# An antibody Fv at the loop and helix of a winged helix protein

One glutamate, set in a short loop of the winged helix DNA-binding protein that served as the target, lay where the heavy and light chains of the starting antibody Fv converged. All structures and binding effects described here were computed rather than measured.

Target sequence: MGQRDETTGFQRDILCVLCGLEDPKGMEIQSELEEYYGSDVLHARVYQNLDSLVERGLVEKGERDSRTNYYRITDAGREAIEDVVAWKRTYTEDLEADPV

Starting Fv: VH: EVQLVESGGGLVQPGGSLRLSCAASGFSIRINVMNWVRQAPGKGLEWVGEIYLSGNGITTHYAESVKGRFTISRDDSKNSLYLQMNSLKTEDTAVYYCARAKRISLATPGKTGGMNPWGQGTTVTVSS VL: DIVMTQTPLSLSVTPGQPASISCKSSQSLLDSDGDTWLNWVLQKPGQSPQRLIYEASIRSSGVPDRFSGSGSGTDFTLKISRVEAEDVGVYYCMQNLNLPTFGQGTKLEIK

The predicted pose of the binder on its target:
């Protein structure tokens, strides 16, 4: 509660991707974002924002092997993105399909 | 929280049919690989089949022991998974679990973190 | 089908002592990207299965660090550094490189 303004839109998109995937690598997160945006996403932008989210305790970084890491959303990260989604839903409920 | 709840088990005669349901909550089945796994009394785990959305639409795969007799389907609007079992045999007697496999990438649906979570199971008894 | 063979099939351990379970696959579980598709699953008495470890060595969230997985290719090991009473159950290895198959299971009991 009260943490919604501390994340950027890009960081919230990263948290959304992490909710749906099982411990992806940074490259896999980048690919999902590029698919969604329909344009290239800078490698450095993805990793800098992942590091920011790790520092803030919203994402954890684990070792897959000696050369690669995986990323995992934390309980705090899940709460943060759930709060954002719920807030946005208060304004967008009319966009849901209604029965005819 | 994330849950899977199976239902529809019961007693059925050989040659009969039964339809199992699995209701998912706390996540969407849409982007996941959903599985059925069974466990005969006193025995180990046996994978039954899977269903997922690929670029070519809905994809299913089945264990050889059930192919042609069992059909997996899903209803994304109800967030539910189904197992239609036809031509049942006594060796189909088991507890049936549904299980989620989260993908590591949507581009490669076969790459998952294995099965987590599992439902509580529903019991199917095929007996004369 | 990839055959998964576990040893031992039964294991009795004094609380606080280590335990080790072996799993061998009939073919390599290493894919072309260098990832290994071996999982460990625990079924506690009267409960549904639960994932412990995937990709040979990655612990599921909430699994204690006394559980560790290792191995590559065809030979895999699950280790419990100090067995506790709640660790009782049947442990399965499972591969998902291809259509999933399980080992026979290893029953862990407390002495």
């Amino acid at each position: 509660m009260g943490q919604r303004d501390e994340t950027t839109g890009f960081q919230r998109d990263i948290l959304c991707v992490l909710c749906g995937l099982e411990d992806p690598k940074g490259m896999e997160i980048q690919s999902e974002l590029e698919e969604y945006y329909g344009s290239d996403v800078l490698h450095a932008r993805v990793y800098q924002n992942l590091d920011s989210l790790v520092e803030r305790g919203l994402v954890e970084k684990g070792e897959r092997d000696s050369r690669t890491n995986y990323y995992r959303i934390t309980d705090a990260g899940r709460e943060a993105i759930e709060d954002v989604v719920a807030w946005k839903r208060t304004y967008t409920e009319d966009l849901e399909a209604d029965p005819v | 929280e994330v849950q899977l709840v199976e239902s529809g088990g019961g007693l059925v005669q050989p040659g009969g049919s039964l339809r199992l349901s699995c209701a998912a909550s706390g996540f969407s089945i849409r982007i996941n690989v959903m599985n059925w796994v069974r466990q005969a009394p006193g025995k180990g785990l046996e994978w039954v089949g899977e269903i997922y959305l690929s670029g070519n639409g809905i994809t299913t795969h089945y264990a050889e022991s059930v192919k042609g007799r069992f059909t997996i389907s899903r209803d994304d609007s109800k967030n539910s998974l189904y197992l239609q079992m036809n031509s049942l045999k006594t060796e189909d007697t088991a507890v049936y679990y549904c299980a989620r496999a989260k993908r590591i990438s949507l581009a490669t649906p076969g790459k998952t973190g294995g099965m987590n979570p599992w439902g509580q199971g529903t019991t199917v008894t095929v007996s004369s | 089908d990839i055959v998964m063979t576990q040893t031992p099939l039964s294991l009795s351990v004094t609380p606080g002592q280590p335990a080790s379970i072996s799993c061998k696959s009939s073919q390599s579980l290493l894919d072309s990207d260098g990832d290994t598709w071996l999982n460990w699953v625990l079924q506690k008495p009267g409960q549904s299965p639960q994932r412990l470890i995937y990709e040979a060595s990655i612990r599921s969230s909430g699994v204690p660090d006394r559980f560790s997985g290792s191995g590559s290719g065809t030979d895999f090991t699950l280790k419990i550094s100090r067995v506790e009473a709640e660790d009782v159950g049947v442990y399965y290895c499972m591969q998902n490189l291809n259509l999933p198959t399980f080992g026979q299971g290893t029953k862990l009991e407390i002495k």

Numbering is sequential along each chain and follows no antibody scheme. Binder residues are marked heavy or light, and all others belong to the target.

In the starting model, this glutamate, Glu22, formed a salt bridge with light Arg51 and a main-chain hydrogen bond with heavy Arg103. Around it, light Tyr54 hydrogen-bonded to Asp23 and Arg72, light Asp35 paired with Lys25, and CDR-H3 reached the helix bearing Glu32. Each variant carried one or more swaps and was compared with the template, the best design up to that point.

## CDR-H3 along the helix and loop

With heavy Ala107Leu installed, the Fv was predicted to be a superior binder. Alanine had only grazed Glu32, whereas leucine rested against Ser31, Glu32 and Glu35. Even acidic side chains offer methylene groups for nonpolar packing, and leucine probably fitted that surface. Although a backbone hydrogen bond from light Arg59 to Arg72 was lost, this variant became the template.

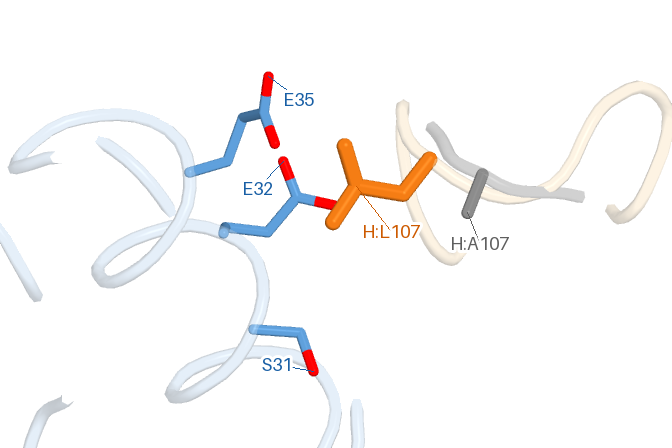
Heavy Ala107Leu beside Ser31, Glu32 and Glu35, with the old side chain in gray, the new one in orange and target residues in blue. Throughout, dashed lines are the polar contacts of just the one model drawn; some don't hold up in repeat predictions, and the text doesn't count them.

Set against that template, heavy Arg103Lys with heavy Gly113Arg was computed to bind far worse. Heavy Arg103 had bonded to the Glu22 backbone, and heavy Gly113 had brushed the same residue. The variant could not be placed reliably on the target, so its contacts offered no explanation, and neither swap could be blamed alone.

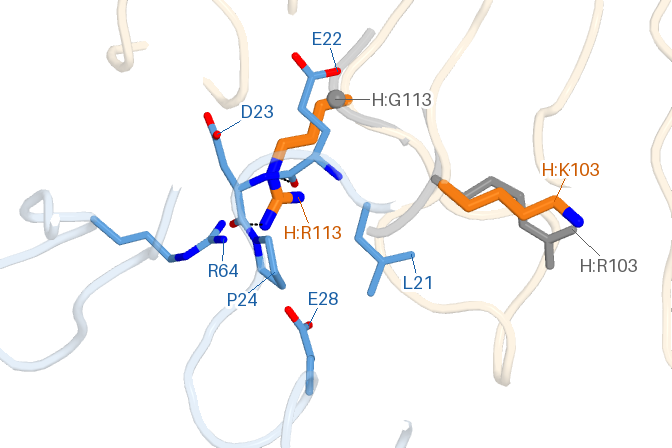
Heavy Arg103Lys and heavy Gly113Arg, with target residues including Glu22, Asp23 and Glu28.

The predicted effect of heavy Leu107Asn with light Tyr54Ile was a loss of binding. Asparagine exchanged leucine's packing for hydrogen bonds to Ser31 and Glu32. In the light framework, isoleucine only skimmed Glu22 and Asp23, giving up tyrosine's hydrogen bonds to Asp23 and Arg72. Either change may have been costly, and the restored bond from light Arg59 to Arg72 did not compensate.

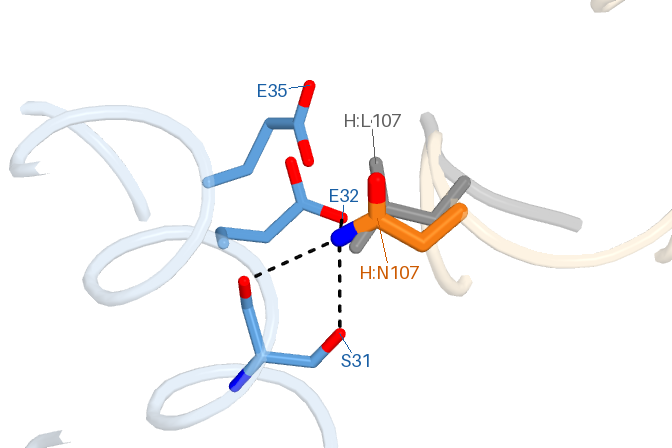
Heavy Leu107Asn beside target Ser31, Glu32 and Glu35.

According to the prediction, heavy Gly113Arg with light Trp37Tyr made the Fv better at holding the target. Arginine lay against Glu22 and hydrogen-bonded to the Asp23 backbone, while light position 37, in CDR-L1, made no lasting contact before or after. Light Asp33 gained a backbone hydrogen bond to Lys25, and light Asp35 no longer sat near the like charge of Glu28. The salt bridge from light Glu55 to Arg64 disappeared, as did the packing of light Tyr54 against Glu22.

A long cationic donor plausibly suited this acidic loop, though the swaps were not separated. Both were carried forward, and the result shifted suspicion for the earlier setback toward heavy Arg103Lys.

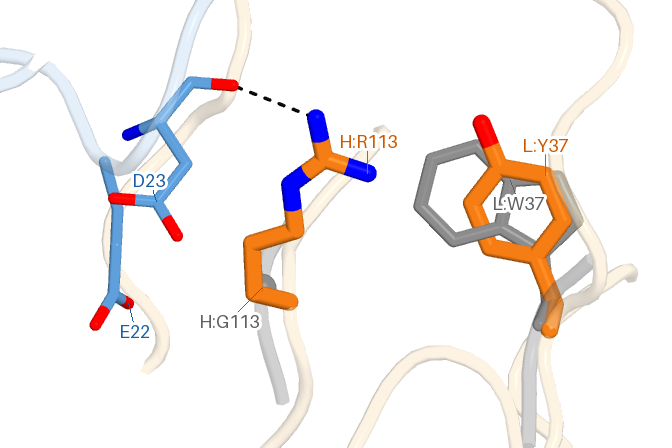
Heavy Gly113Arg and light Trp37Tyr, shown with target Glu22 and Asp23.

## The Cys19 to Glu22 segment and the heavy-chain periphery

With heavy Lys102Ile and heavy Arg113Tyr in place, the Fv was expected to be a far inferior binder. In the template, these CDR-H3 residues lay against Glu22 and hydrogen-bonded to the backbones of Cys19 and Asp23, respectively. No dependable arrangement emerged for the variant. Removing long, positively charged donors from beside an acidic loop was a likely cause.

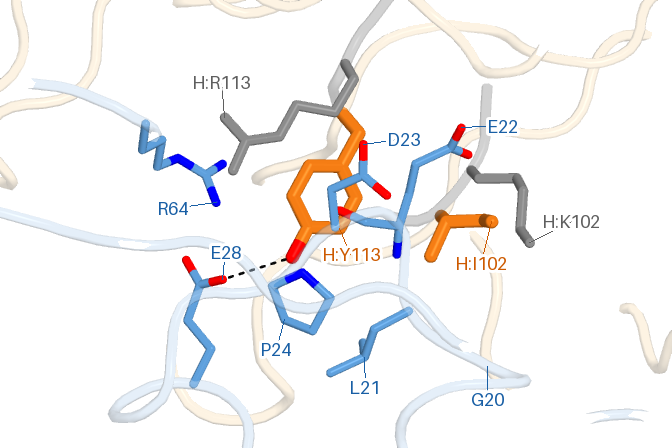
Heavy Lys102Ile and heavy Arg113Tyr, with target residues including Gly20, Glu22 and Asp23.

Relative to the template, heavy Lys102Arg with heavy Leu106Phe was modelled as binding worse. Arginine retained the Cys19 bond and added one to the Leu21 backbone. Phenylalanine kept leucine's contacts with Leu21 and Glu32 and extended to Gly20, where heavy Ile31 lost its packing. The larger ring may have crowded that neighbour, but the added contacts alone did not explain the decline.

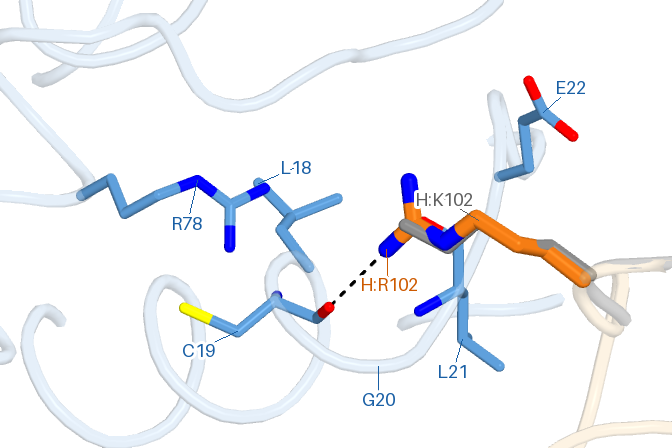
Heavy Lys102Arg near target Cys19, Leu21, Glu22 and Arg78.

The computed verdict on heavy Asn32Ser with heavy Gly57Glu was essentially no change in binding. These positions, in CDR-H1 and CDR-H2, had no persistent contact with the target in either form, which probably explained their tolerance. Heavy Lys102 picked up packing against Leu21 without evident benefit, and the template was retained.

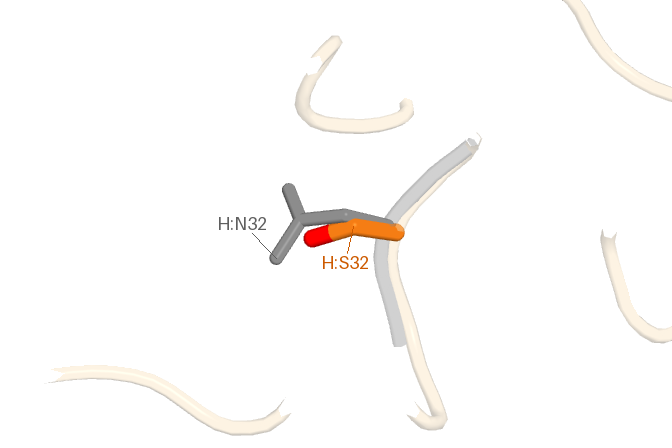
Heavy Asn32Ser, with no target residue near enough to be drawn.

## The helix face, acidic loop and Tyr70 strand

By the prediction, heavy Leu107His alone left the Fv far worse at holding the target. Histidine still lay against Ser31, Glu32 and Glu35, and it hydrogen-bonded to Ser31 and Glu32, although leucine's backbone bond to Glu32 was gone. Contacts also appeared elsewhere, including a salt bridge from heavy Arg113 to Glu28. These changes did not account for so large a drop. Perhaps the flat, polar ring fitted less well than leucine or cost more to strip of water.

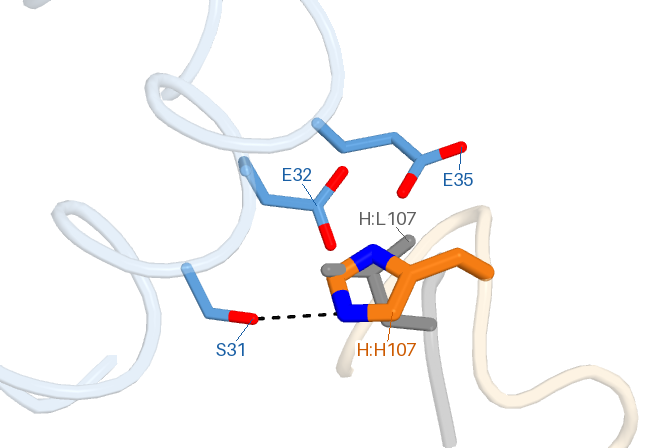
Heavy Leu107His beside target Ser31, Glu32 and Glu35.

Once heavy Arg113Lys was installed, the Fv was predicted to be a much poorer binder. Arginine had covered Glu22 and bonded to the Asp23 backbone, whereas the lysine variant had no trustworthy placement. Because this lone swap preserved the charge, charge was evidently insufficient. The reach and broad hydrogen-bonding edge of the guanidinium group probably mattered too.

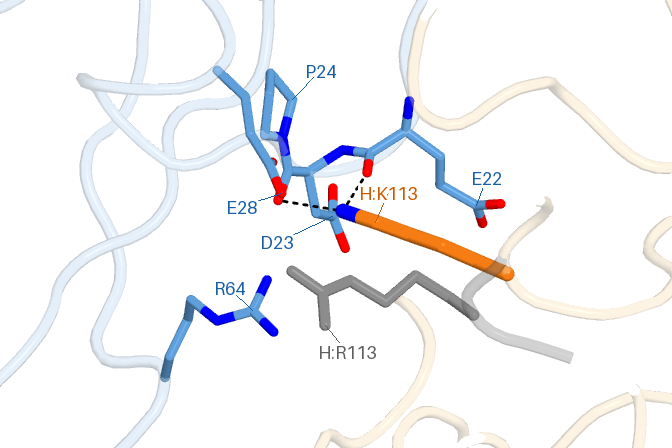
Heavy Arg113Lys, with target residues including Glu22, Asp23 and Glu28.

Compared with the template, heavy Ile31Val with light Ile58Val came out far worse in computed binding. The heavy isoleucine, in CDR-H1, had rested on Gly20, and the light one, in CDR-L2, on Tyr70. Shortening them may have loosened separate nonpolar supports at once, but the modelled complex was too uncertain to confirm this.

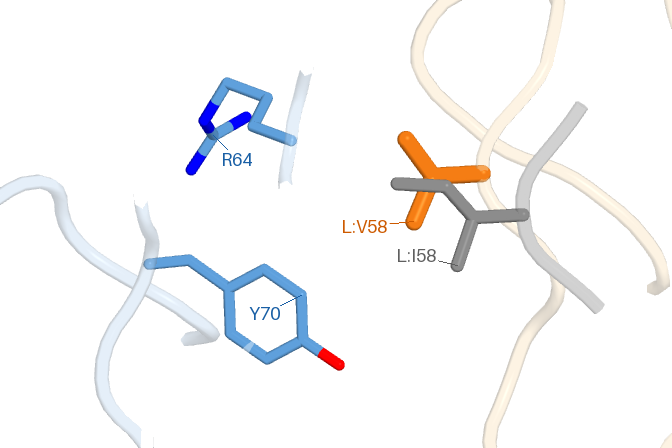
Light Ile58Val beside target Arg64 and Tyr70.

The binding prediction for heavy Ile104Val with heavy Arg113Gly was a loss. Heavy position 104 made only glancing contact with the loop and Glu28 as either residue. Glycine, however, surrendered arginine's packing against Glu22 and its bond to Asp23, while heavy Lys102 gained packing against Gly20 and Leu21. The missing arginine was the likelier cause, consistent with the sensitivity of that position to lysine.

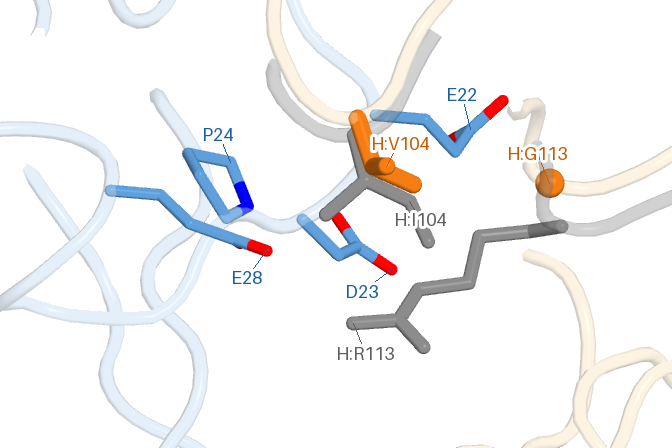
Heavy Ile104Val and heavy Arg113Gly, with target Glu22, Asp23, Pro24 and Glu28.

## CDR-H3 from Cys19 to Glu35

As modelled, heavy Ser105Phe with heavy Leu106Gly made the Fv far less able to hold the target. Serine had touched Glu28 and hydrogen-bonded to Glu32, while leucine had covered Leu21 and bonded to Glu32 through the backbone. The variant yielded no credible binding geometry. Bulk in place of a hydroxyl, lost nonpolar packing and a more flexible loop could each have contributed.

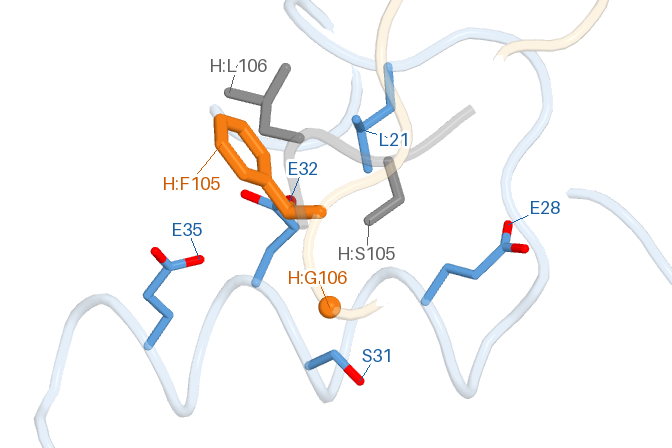
Heavy Ser105Phe and heavy Leu106Gly, with target residues including Leu21, Glu28 and Glu32.

Carrying heavy Lys102Val and heavy Leu106Arg, the Fv was expected to prove a far inferior binder. Its position on the target was unresolved, leaving only the old contacts to reason from. Valine could not supply lysine's side-chain hydrogen bond to Cys19, and arginine put a charge where leucine had met the nonpolar Leu21.

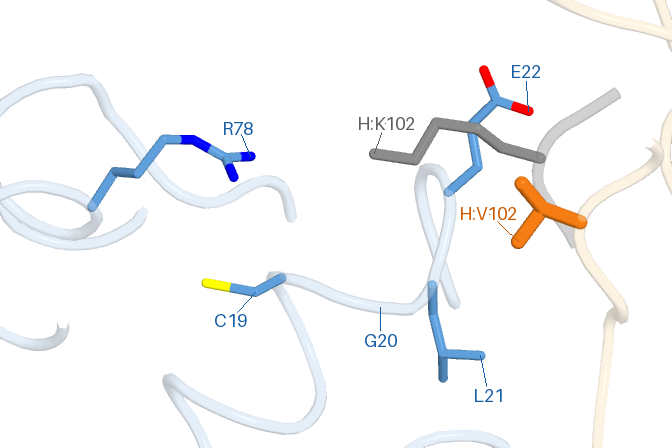
Heavy Lys102Val near target Cys19, Gly20, Leu21, Glu22 and Arg78.

Against the template, heavy Leu107Met with light Ser32Gln was computed to bind far worse. Leucine had lain along Ser31, Glu32 and Glu35, whereas light Ser32, in CDR-L1, had no stable contact. The new contacts could not be assigned with confidence. Flexible, unbranched methionine may have reproduced leucine's fit poorly, although an indirect effect of the light swap remained possible.

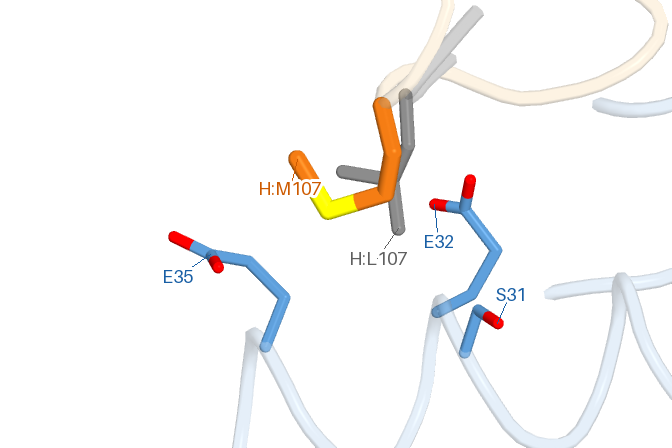
Heavy Leu107Met beside target Ser31, Glu32 and Glu35.

The predicted result of heavy Leu107Ile with light Ile58Val was a loss of binding. Isoleucine preserved leucine's helix packing and the backbone bond to Glu32. Light Val58 no longer rested on Tyr70 and merely brushed Asp23, Arg64 and Arg72. The contacts thus pointed toward the light swap, without excluding a cost from isoleucine's different branching.

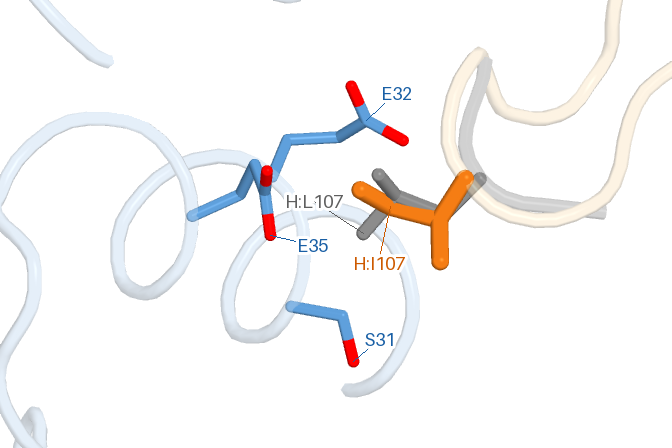
Heavy Leu107Ile beside target Ser31, Glu32 and Glu35.

According to the prediction, heavy Lys102Arg with heavy Thr108Lys made the Fv better at holding the target. Threonine had made no sustained contact, whereas lysine lay against Glu28 and formed a salt bridge with it. Arginine again bonded to the backbones of Cys19 and Leu21, still near the like charge of Arg78. Since the same arginine had appeared in a poorer variant alongside heavy Phe106, the new salt bridge was a plausible source of the gain, but neither swap was tested alone. Both were kept.

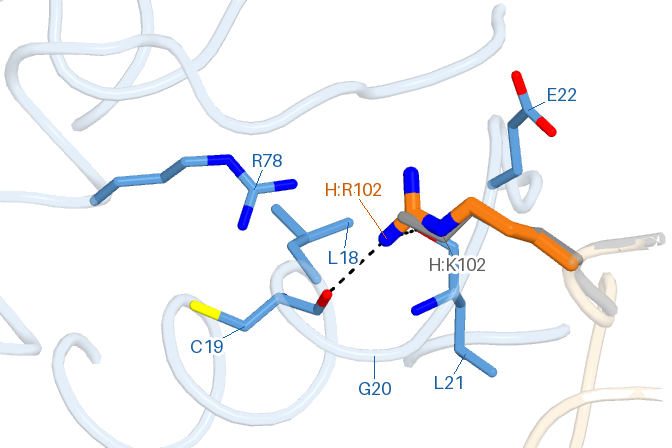
Heavy Lys102Arg, with target residues including Cys19, Leu21, Glu22 and Arg78.

## The interface as a whole

This last variant was the best overall, combining heavy Lys102Arg, Ala107Leu, Thr108Lys and Gly113Arg with light Trp37Tyr. It was predicted to bind far better than the starting Fv, and its interface was modelled with moderate confidence.

Final Fv: VH: EVQLVESGGGLVQPGGSLRLSCAASGFSIRINVMNWVRQAPGKGLEWVGEIYLSGNGITTHYAESVKGRFTISRDDSKNSLYLQMNSLKTEDTAVYYCARARRISLLKPGKTRGMNPWGQGTTVTVSS VL: DIVMTQTPLSLSVTPGQPASISCKSSQSLLDSDGDTYLNWVLQKPGQSPQRLIYEASIRSSGVPDRFSGSGSGTDFTLKISRVEAEDVGVYYCMQNLNLPTFGQGTKLEIK

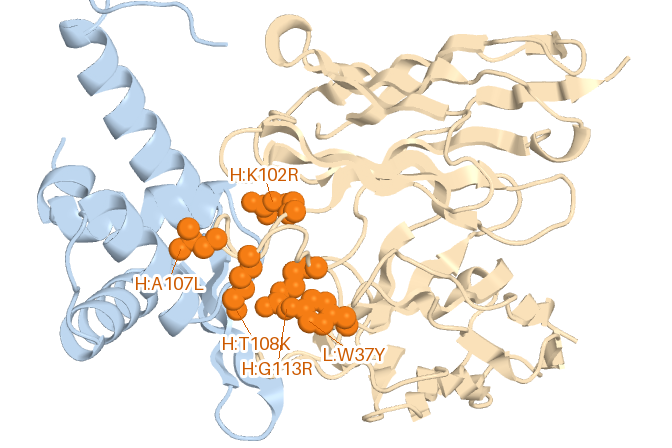
The whole final complex, with the target in pale blue, the binder in pale orange and side chains that differ from the start as orange spheres.

At the loop around Glu22, the predictions favored long, cationic side chains able to hydrogen-bond to the target backbone: arginine at heavy 113, and lysine or arginine at heavy 102. Heavy Arg103, light Arg51 and light Tyr54 completed that enclosure, with light Asp35 paired to Lys25. Along the helix, they favored leucine at heavy 107 and, on the evidence of paired swaps, a small hydroxyl at heavy 105 for Glu32 and lysine at heavy 108 for Glu28. Paired swaps also argued for keeping aliphatic packing from heavy Leu106 on Leu21, heavy Ile31 on Gly20 and light Ile58 on Tyr70.

The predictions disfavored variants that shortened these aliphatic supports, put a ring or a charge at heavy 106, or placed a nonpolar residue at heavy 102. The single swaps gave the clearest cautions. Lysine did not stand in for arginine at heavy 113 despite its matching charge, and histidine did not stand in for leucine at heavy 107 despite its added hydrogen bonds.